Q: What is the target, and where does the minibinder sit on it?

A: It is a barstar (barnase inhibitor) domain-containing protein from Actinomycetes. The site consists mostly of helices and loops, with many aspartates among aromatic and aliphatic side chains. All structures here are predicted, and every binding verdict is computed from them rather than measured.

Q: Here is the target: MHAWLTERRPPWVVVAGCDDPWPAAETAELRARGGEVFRLDGRHLTDPAAVFAAFADVLSFPGCFGRNWDALVDCLHDRHVHSGGVRGTVVRVEHADALLGADFLGLFVSVLCQAAWQANLRLDTDGLPQDLPARALHFLLLLDDTPPAAFAPAVASGTDVRVALDAGRLTATLSGEDWPAPPDPPRPERRL

And here is the starting binder, our first parent sequence: VDLERLSLRELLREFAEFRAEGRREFFYNRPDDDPNSPLSRAFRRLRIAFLRAFRRHERRAAR

In silico complex, binder last:
């Protein structure tokens, strides 16, 4: 058993096929441990305004949300602080194939990585240390028809994102992070 | 300020001020047509610098 979504560790963003059993198994494990699972429809993420609207709606951001990339990081942090969950949260962007052509893709992934890393600091909305168990925050981009490797150039062009391809999945974290290497995910058709 | 030289306490205080400034600049300001404005880019660079500084303190505490 490989514990990813229930742990505070990179990769923060994973791009994978919708039929990939590993992200599905990790999501099921997170849910079974009391974590939160949110779903976004990637077909609706056609421009930055649509991204902000979808996140605000699905994650119930407050009405004062400024609907910009920096506010998105801040709202993801604040929601994470107030959720009170035991293990963590995963946001699944389904049908995400069209994002490959989006000029904001690199910035989007960078912002998600920043939000996940900031959430792992365990700070409240005022920046003070929380006295609560750590909670993880991760993001999945799930593809219907596009191989995950196709996303690598666009995601890596964001300049502060480090990508790797592993077992047909594209993983993303921030450049210069010094985290322990994650456990290898289960490969298709392998006994483990 | 050089974030690498701050104590953990100082780093936490500076980050709280950084977040407060972000709220003033972005929660009520909607620069929705320019995701790469000089202000937004500078703010993201500074956030990443904070995140790296925090990680270094975590690593020191683990030794």
């Amino acid at each position: 058993m490989h514990a990813w979504l229930t742990e505070r560790r990179p990769p923060w963003v994973v791009v994978a096929g919708c039929d990939d059993p590993w992200p599905a198994a990790e999501t099921a494990e997170l849910r079974a441990r009391g974590g939160e699972v949110f779903r976004l429809d990637g077909r609706h993420l056609t421009d930055p305004a649509a991204v902000f609207a979808a996140f605000a709606d699905v994650l119930s951001f407050p009405g004062c949300f400024g609907r910009n990339w920096d506010a998105l990081v801040d709202c993801l942090h604040d929601r994470h602080v107030h959720s009170g969950g035991v293990r963590g949260t995963v946001v699944r962007v389904e049908h995400a194939d069209a994002l490959l052509g989006a000029d904001f893709l690199g910035l989007f992934v960078s912002v998600l990585c920043q939000a996940a890393w900031q959430a792992n600091l365990r700070l409240d909305t005022d920046g003070l240390p929380q006295d609560l168990p750590a909670r993880a925050l991760h993001f999945l981009l799930l593809l219907d028809d596009t191989p995950p490797a196709a996303f690598a150039p666009a995601v890596a062009s964001g300049t502060d994102v480090r990508v790797a391809l592993d077992a047909g999945r594209l993983t993303a974290t921030l450049s210069g992070e010094d985290w322990p290497a994650p456990p290898d995910p289960p490969r298709p058709e392998r006994r483990l | 300020v050089d974030l690498e030289r701050l104590s953990l306490r100082e780093l936490l205080r500076e980050f709280a001020e950084f977040r407060a400034e972000g709220r003033r600049e972005f929660f009520y300001n909607r620069p929705d047509d320019d995701p790469n404005s000089p202000l937004s880019r500078a703010f993201r660079r500074l956030r990443i610098a904070f995140l790296r500084a925090f990680r270094r303190h975590e690593r020191r505490a683990a030794r």

Does A16Y/R55E favour or disfavour binding?

A: It is predicted to disfavour binding strongly, and the mutant has no reliable placement. Binder Ala16, in helix 1, only grazes target Asp126. Binder Arg55, in helix 2, lies against target Trp117, Asp178 and Trp179 and hydrogen-bonds to the Asp178 backbone. Glutamate could be repelled by that aspartate, though the bulky tyrosine may also contribute.

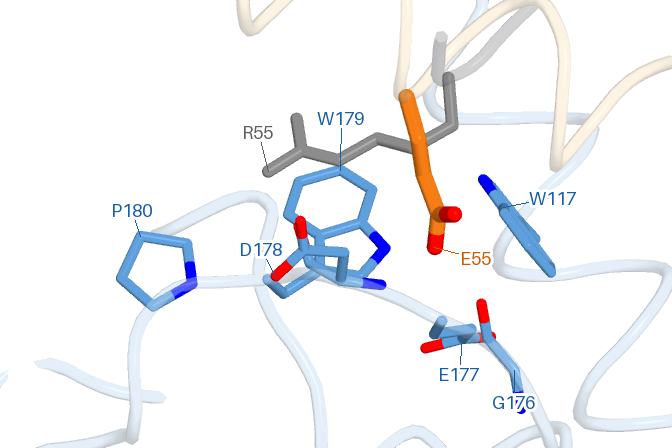
R55E overlaid on the parent pose near target Trp117, Asp178 and Trp179, with the old side chain gray, the new one orange and target residues blue. Throughout, dashed lines are the polar contacts of just the one model drawn; only those that persist from model to model count as bonds in the text.

Q: Would F15W/F54L be worth keeping?

A: Yes, predicted binding improves, and this mutant becomes the parent sequence. In helix 1, binder Trp15 keeps the phenylalanine's contacts with target Gln118 and Leu123 and also reaches Gly127. In helix 2, binder Leu54 still touches target Leu121 and adds Leu123. Elsewhere, binder Arg52 gains a salt bridge to target Asp160, while binder Arg23 loses one to target Asp74. The larger ring and branched leucine may fit this surface better, but neither can be credited alone.

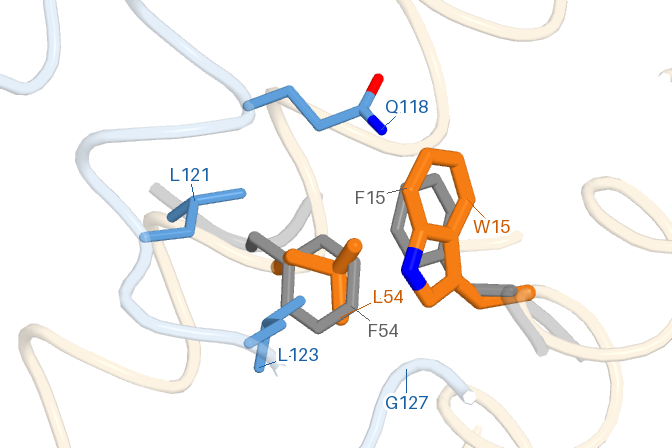
F15W/F54L beside target Gln118, Leu121, Leu123 and Gly127.

Q: Does R19H/R55A weaken binding?

A: Yes, it is predicted to. In helix 1, binder Arg19 forms salt bridges with target Asp74 and Asp78 and a hydrogen bond with His77. The shorter, mostly neutral histidine instead meets the target loop from Thr125 to Gly127. Binder Ala55 still touches target Trp117 and Trp179 but loses Leu121 and Asp178. Removing positive charge from an acidic site is a plausible cost of either replacement.

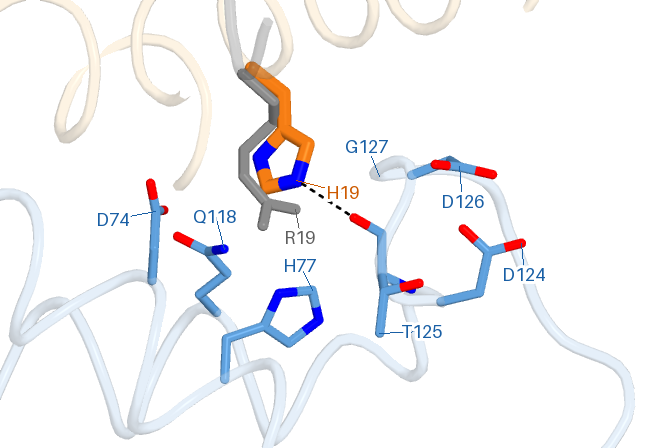
R19H with target Asp74, His77 and the loop around Thr125.

Q: Is R47Q favourable or unfavourable for binding?

A: Very unfavourable in the prediction, which yields no trustworthy bound arrangement. Binder Arg47, in helix 2, makes a salt bridge with target Asp70, rests against Val73 and hydrogen-bonds to Gln114. Glutamine can hydrogen-bond too, but it is shorter and uncharged, which suggests that reach and charge matter here.

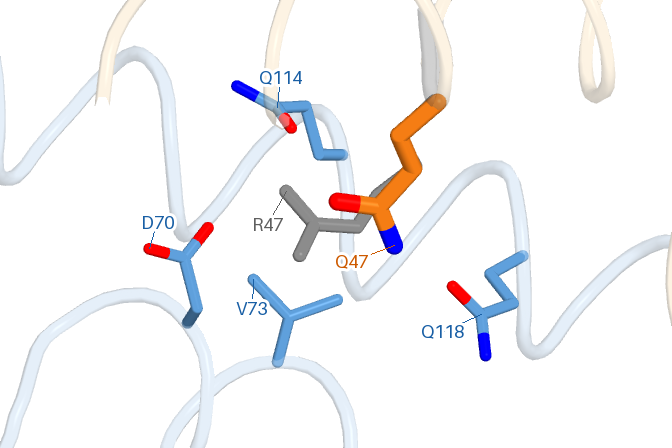
R47Q overlaid on the parent pose near target Asp70, Val73 and Gln114.

Q: If F26K/I48N were adopted, would it help?

A: No, modelled binding declines sharply, and the binder's position becomes uncertain. Binder Phe26, in helix 1, leans on target Asp70 while its backbone hydrogen-bonds to Asn68. Binder Ile48, in helix 2, sits against target Gln114 and Asp160. Even polar residues offer surfaces to pack against, and lysine or asparagine may cover them poorly. Their separate effects are unknown.

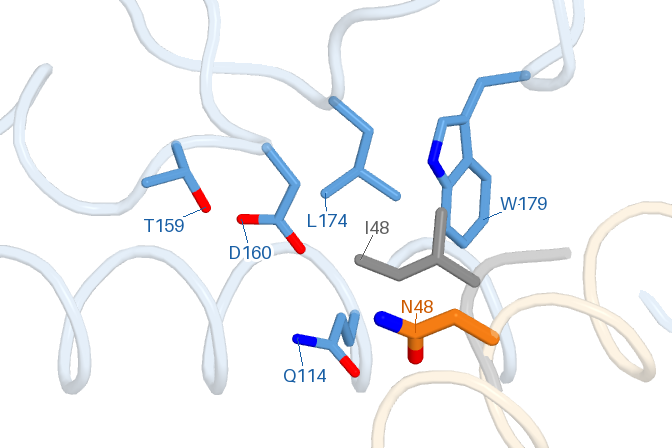
I48N among target Gln114, Thr159, Asp160 and Leu174.

Q: Does R47N/R52L weaken binding?

A: Yes, severely by the prediction, with no dependable complex. Asparagine cannot reproduce the salt bridge from binder Arg47 to target Asp70. Leucine cannot supply the polar links of binder Arg52, also in helix 2, to target Asp160 and Ser175. Either loss might be enough.

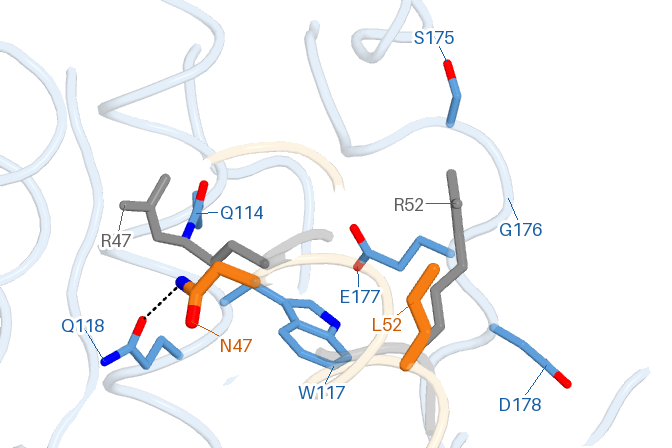
R47N/R52L with target Gln114, Trp117 and Ser175.

Q: Does R59A favour or disfavour binding?

A: It favours predicted binding and joins F15W/F54L in the parent sequence. Binder Arg59, near the end of helix 2, forms a salt bridge with target Asp178, which alanine hardly reaches. The contacts do not explain the gain, but it shows that a modelled salt bridge need not be a net benefit.

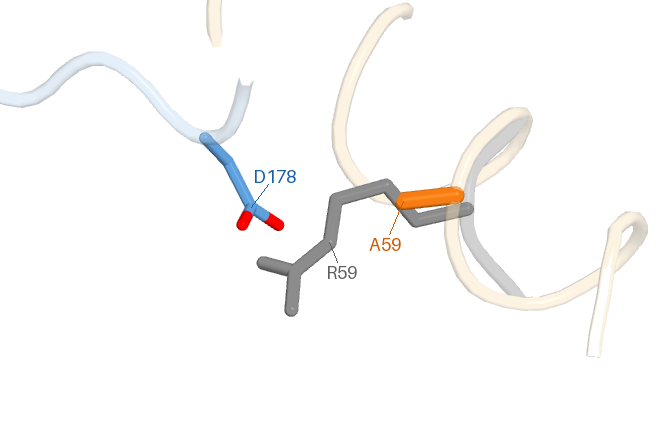
R59A beside target Asp178.

Q: Would R47H/R55E be worth adopting?

A: No, computed binding falls steeply, and no convincing pose emerges. Histidine probably cannot span target Asp70 and Gln114 as binder Arg47 does. Binder Arg55 lies near the like charge of target Arg8, so glutamate might seem attractive, but it would also face target Asp178. The pairing leaves each replacement's share unresolved.

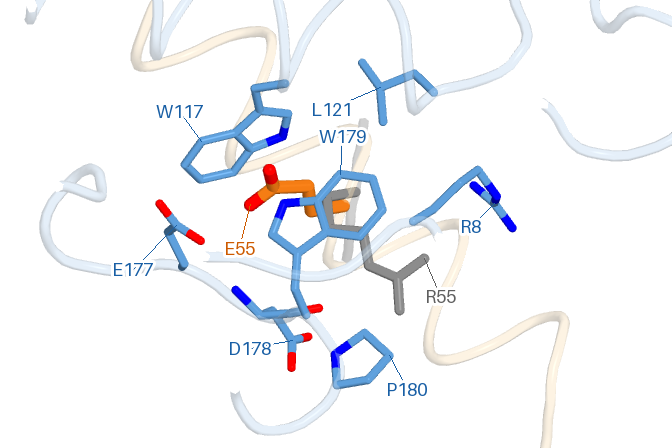
R55E overlaid on the parent pose near target Arg8, Trp117, Asp178 and Trp179.

Q: Does R5K weaken binding?

A: No, predicted binding looks unaffected. This binder loop position has no consistent target contact with either side chain, and the charge is conserved. The parent sequence keeps Arg5.

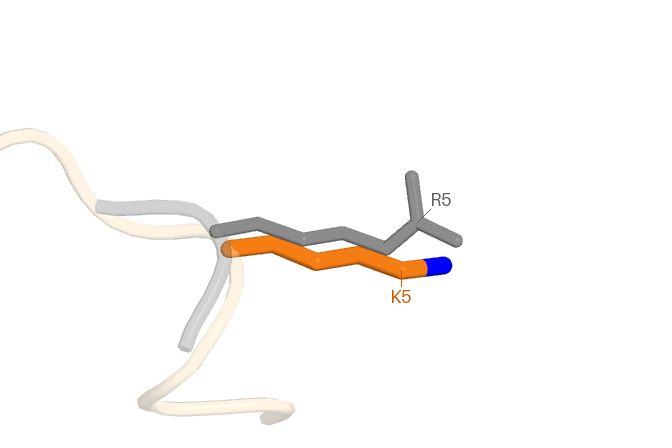
R5K, with no target residue near enough to be drawn.

Q: Which way does R47E move binding?

A: It is expected to disfavour binding greatly, and the mutant cannot be placed with confidence. Where binder Arg47 pairs with target Asp70, glutamate would bring like charges together. Since neutral glutamine also fares badly, losing the arginine's interactions may suffice even without repulsion.

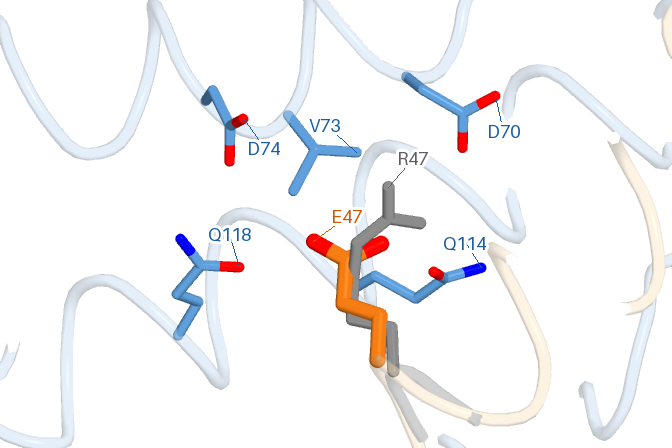
R47E overlaid on the parent pose near target Asp70, Val73, Asp74 and Gln114.

Q: Is S40A/E58Q worth keeping for binding purposes?

A: Not especially; predicted binding barely changes, so the parent sequence stays. Both positions are in binder helix 2, where neither Ser40 nor Ala40 steadily meets the target. Binder Gln58 trades the glutamate's salt bridge with target Arg8 for packing against Leu121 and a hydrogen bond to its backbone. Binder Arg23 also regains its bridge to target Asp74, so gains and losses may cancel.

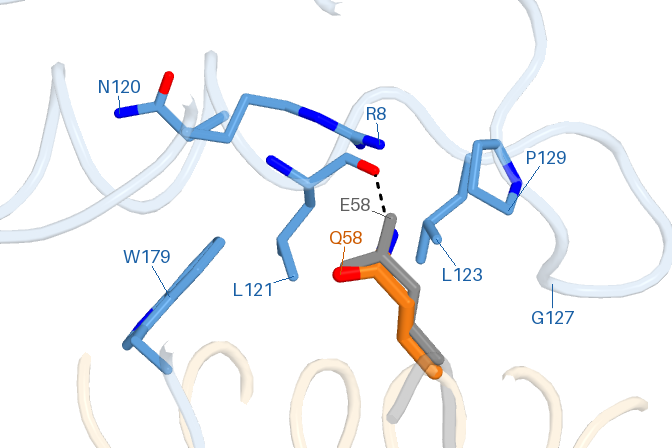
E58Q with target Arg8, Asn120 and Leu121.

Q: Does R52L on its own weaken binding?

A: Yes, the predicted loss is large. Binder Leu52 still lies against target Trp117 and touches Gly176, but the salt bridge to Asp160 and the hydrogen bonds to the side chain and backbone of Ser175 are gone. Hydrophobic contact apparently cannot substitute for the arginine's polar tip.

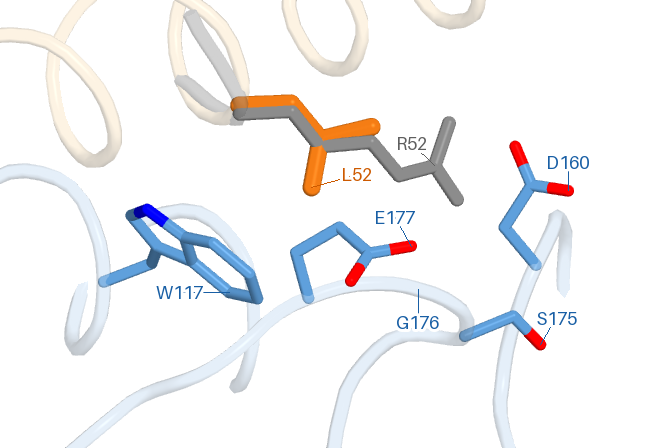
R52L among target Trp117, Asp160, Ser175 and Gly176.

Q: Does L51K favour or disfavour binding?

A: It heavily disfavours modelled binding, leaving no credible docked arrangement. Binder Leu51, in helix 2, nestles among Gln114, Trp117 and Gln118 on a target helix. Lysine would probably have to shed water there without a close acidic partner. Positive charge seems useful only in particular places on this site.

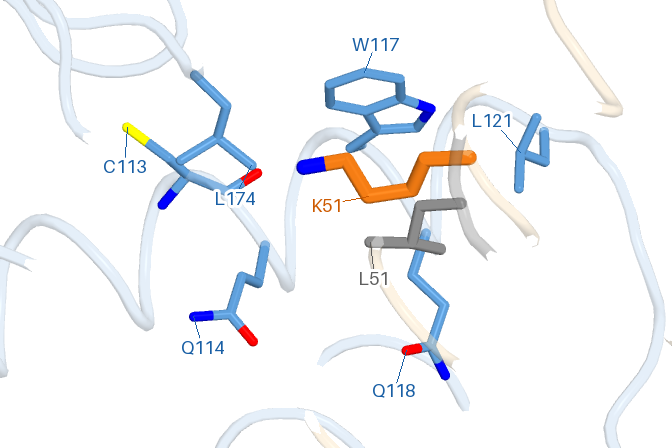
L51K overlaid on the parent pose near target Gln114, Trp117 and Gln118.

Q: Would F27I/N29V be worth carrying forward?

A: Not particularly; computed binding is about the same, and the mutant is set aside. In helix 1, binder Phe27 touches target Cys64, whereas isoleucine meets Ala71 and Asp74 and makes a backbone hydrogen bond with Gly66. Binder loop position 29 only brushes the target either way, and binder Leu54 loses target Leu123. This edge seems to tolerate different hydrophobic shapes.

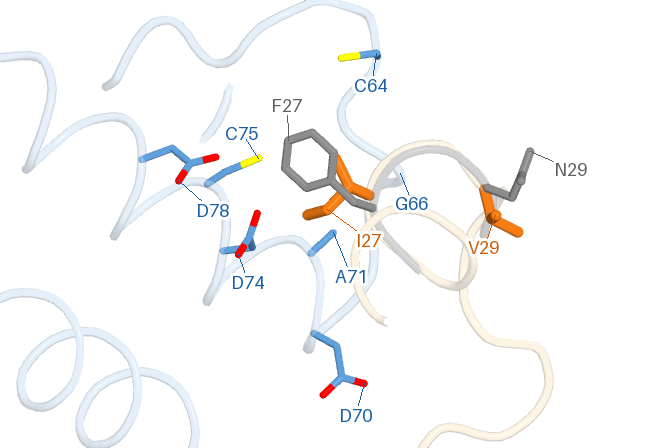
F27I/N29V with target Cys64, Gly66, Ala71 and Asp74.

Q: Does N36Y weaken binding?

A: No, it looks unchanged in the prediction, and the parent sequence stands. Binder Asn36, in a loop, has no lasting target contact. Tyrosine reaches target Leu107 and hydrogen-bonds to the Asp103 backbone, but these added contacts bring no evident benefit.

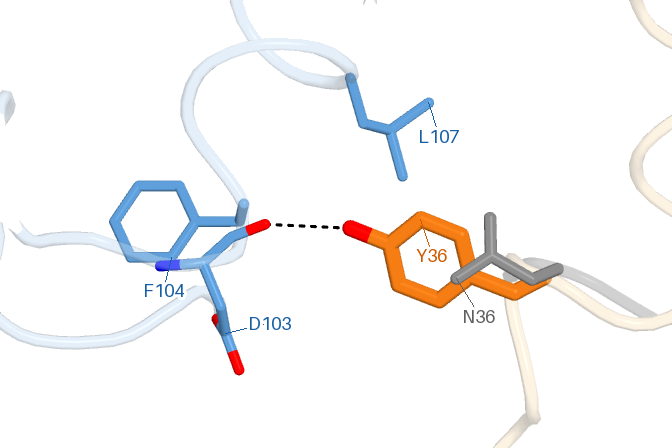
N36Y beside target Asp103, Phe104 and Leu107.

Q: Is F26T/A59V favourable or unfavourable?

A: It is predicted to disfavour binding. Binder Thr26 retains the phenylalanine's contacts with target Asn68 and Asp70, adding Ala71 and a backbone hydrogen bond to Gly66. Binder Val59, like alanine, scarcely meets target Asp178. The contacts offer no clear reason, though both new residues are beta-branched and might destabilise their helices.

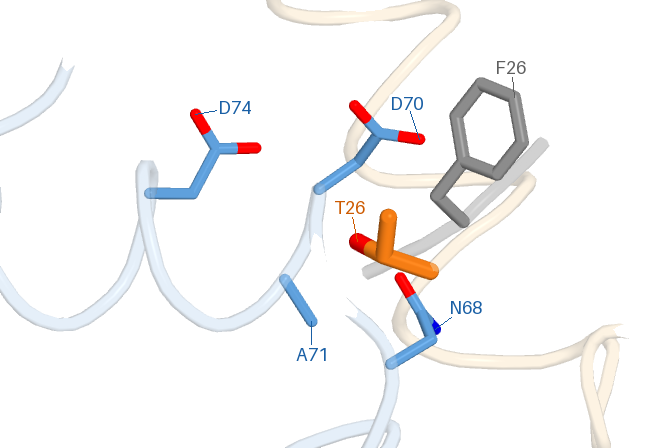
F26T with target Asn68, Asp70, Ala71 and Asp74.

Q: If P35M/R44F were adopted, would it be worth keeping?

A: No, predicted binding declines greatly. In the binder loop, Met35 touches target Trp69 and Leu107 just as proline does. In helix 2, binder Phe44 keeps target Leu107 but leaves Asp70 for Val111 and Gln114. Binder Phe43 also loses target Asp70, and binder Arg19 loses its hydrogen bond to target His77. The cause could be lost positive charge, a looser loop, or both.

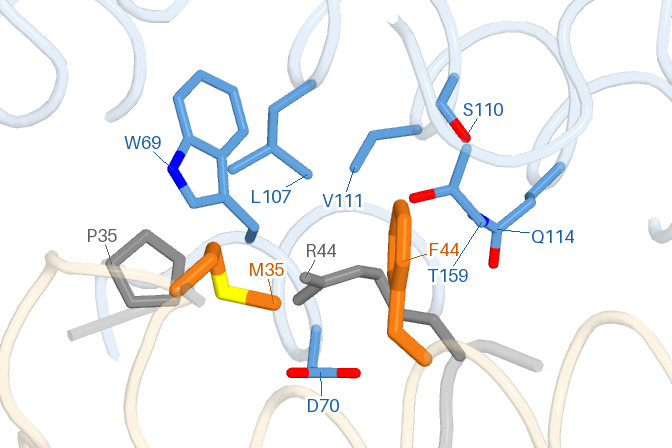
P35M/R44F with target Trp69, Asp70, Leu107, Val111 and Gln114.

Q: Which design comes out best overall?

A: The one carrying F15W/F54L/R59A. It is predicted to bind far better than the start, and its interface is modelled with confidence.

Its sequence is: VDLERLSLRELLREWAEFRAEGRREFFYNRPDDDPNSPLSRAFRRLRIAFLRALRRHEARAAR

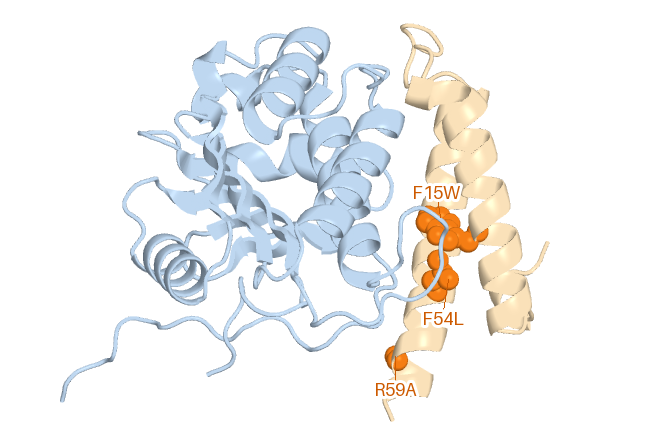
The whole final complex, with the target pale blue, the binder pale orange and the side chains of F15W/F54L/R59A as orange spheres.

Q: What does this target want from a binder?

A: The predictions favour well-placed arginines around a hydrophobic centre. The clearest evidence is in helix 2: binder Arg47 for target Asp70 and Gln114, binder Arg52 for target Asp160 and Ser175, and nonpolar binder Leu51 against target Trp117. Paired replacements suggest, less firmly, keeping binder Arg19, Arg44 and Arg55 near the aspartates, along with Phe26, Pro35 and Ile48 for packing. The predictions also favour binder Trp15 and Leu54 together, and alanine over arginine at position 59.

They disfavour neutralising or reversing the key arginines, or putting charge at binder position 51. Binder positions 5, 27, 29, 36, 40 and 58 tolerate the replacements tried, and added contacts alone do not guarantee better predicted binding.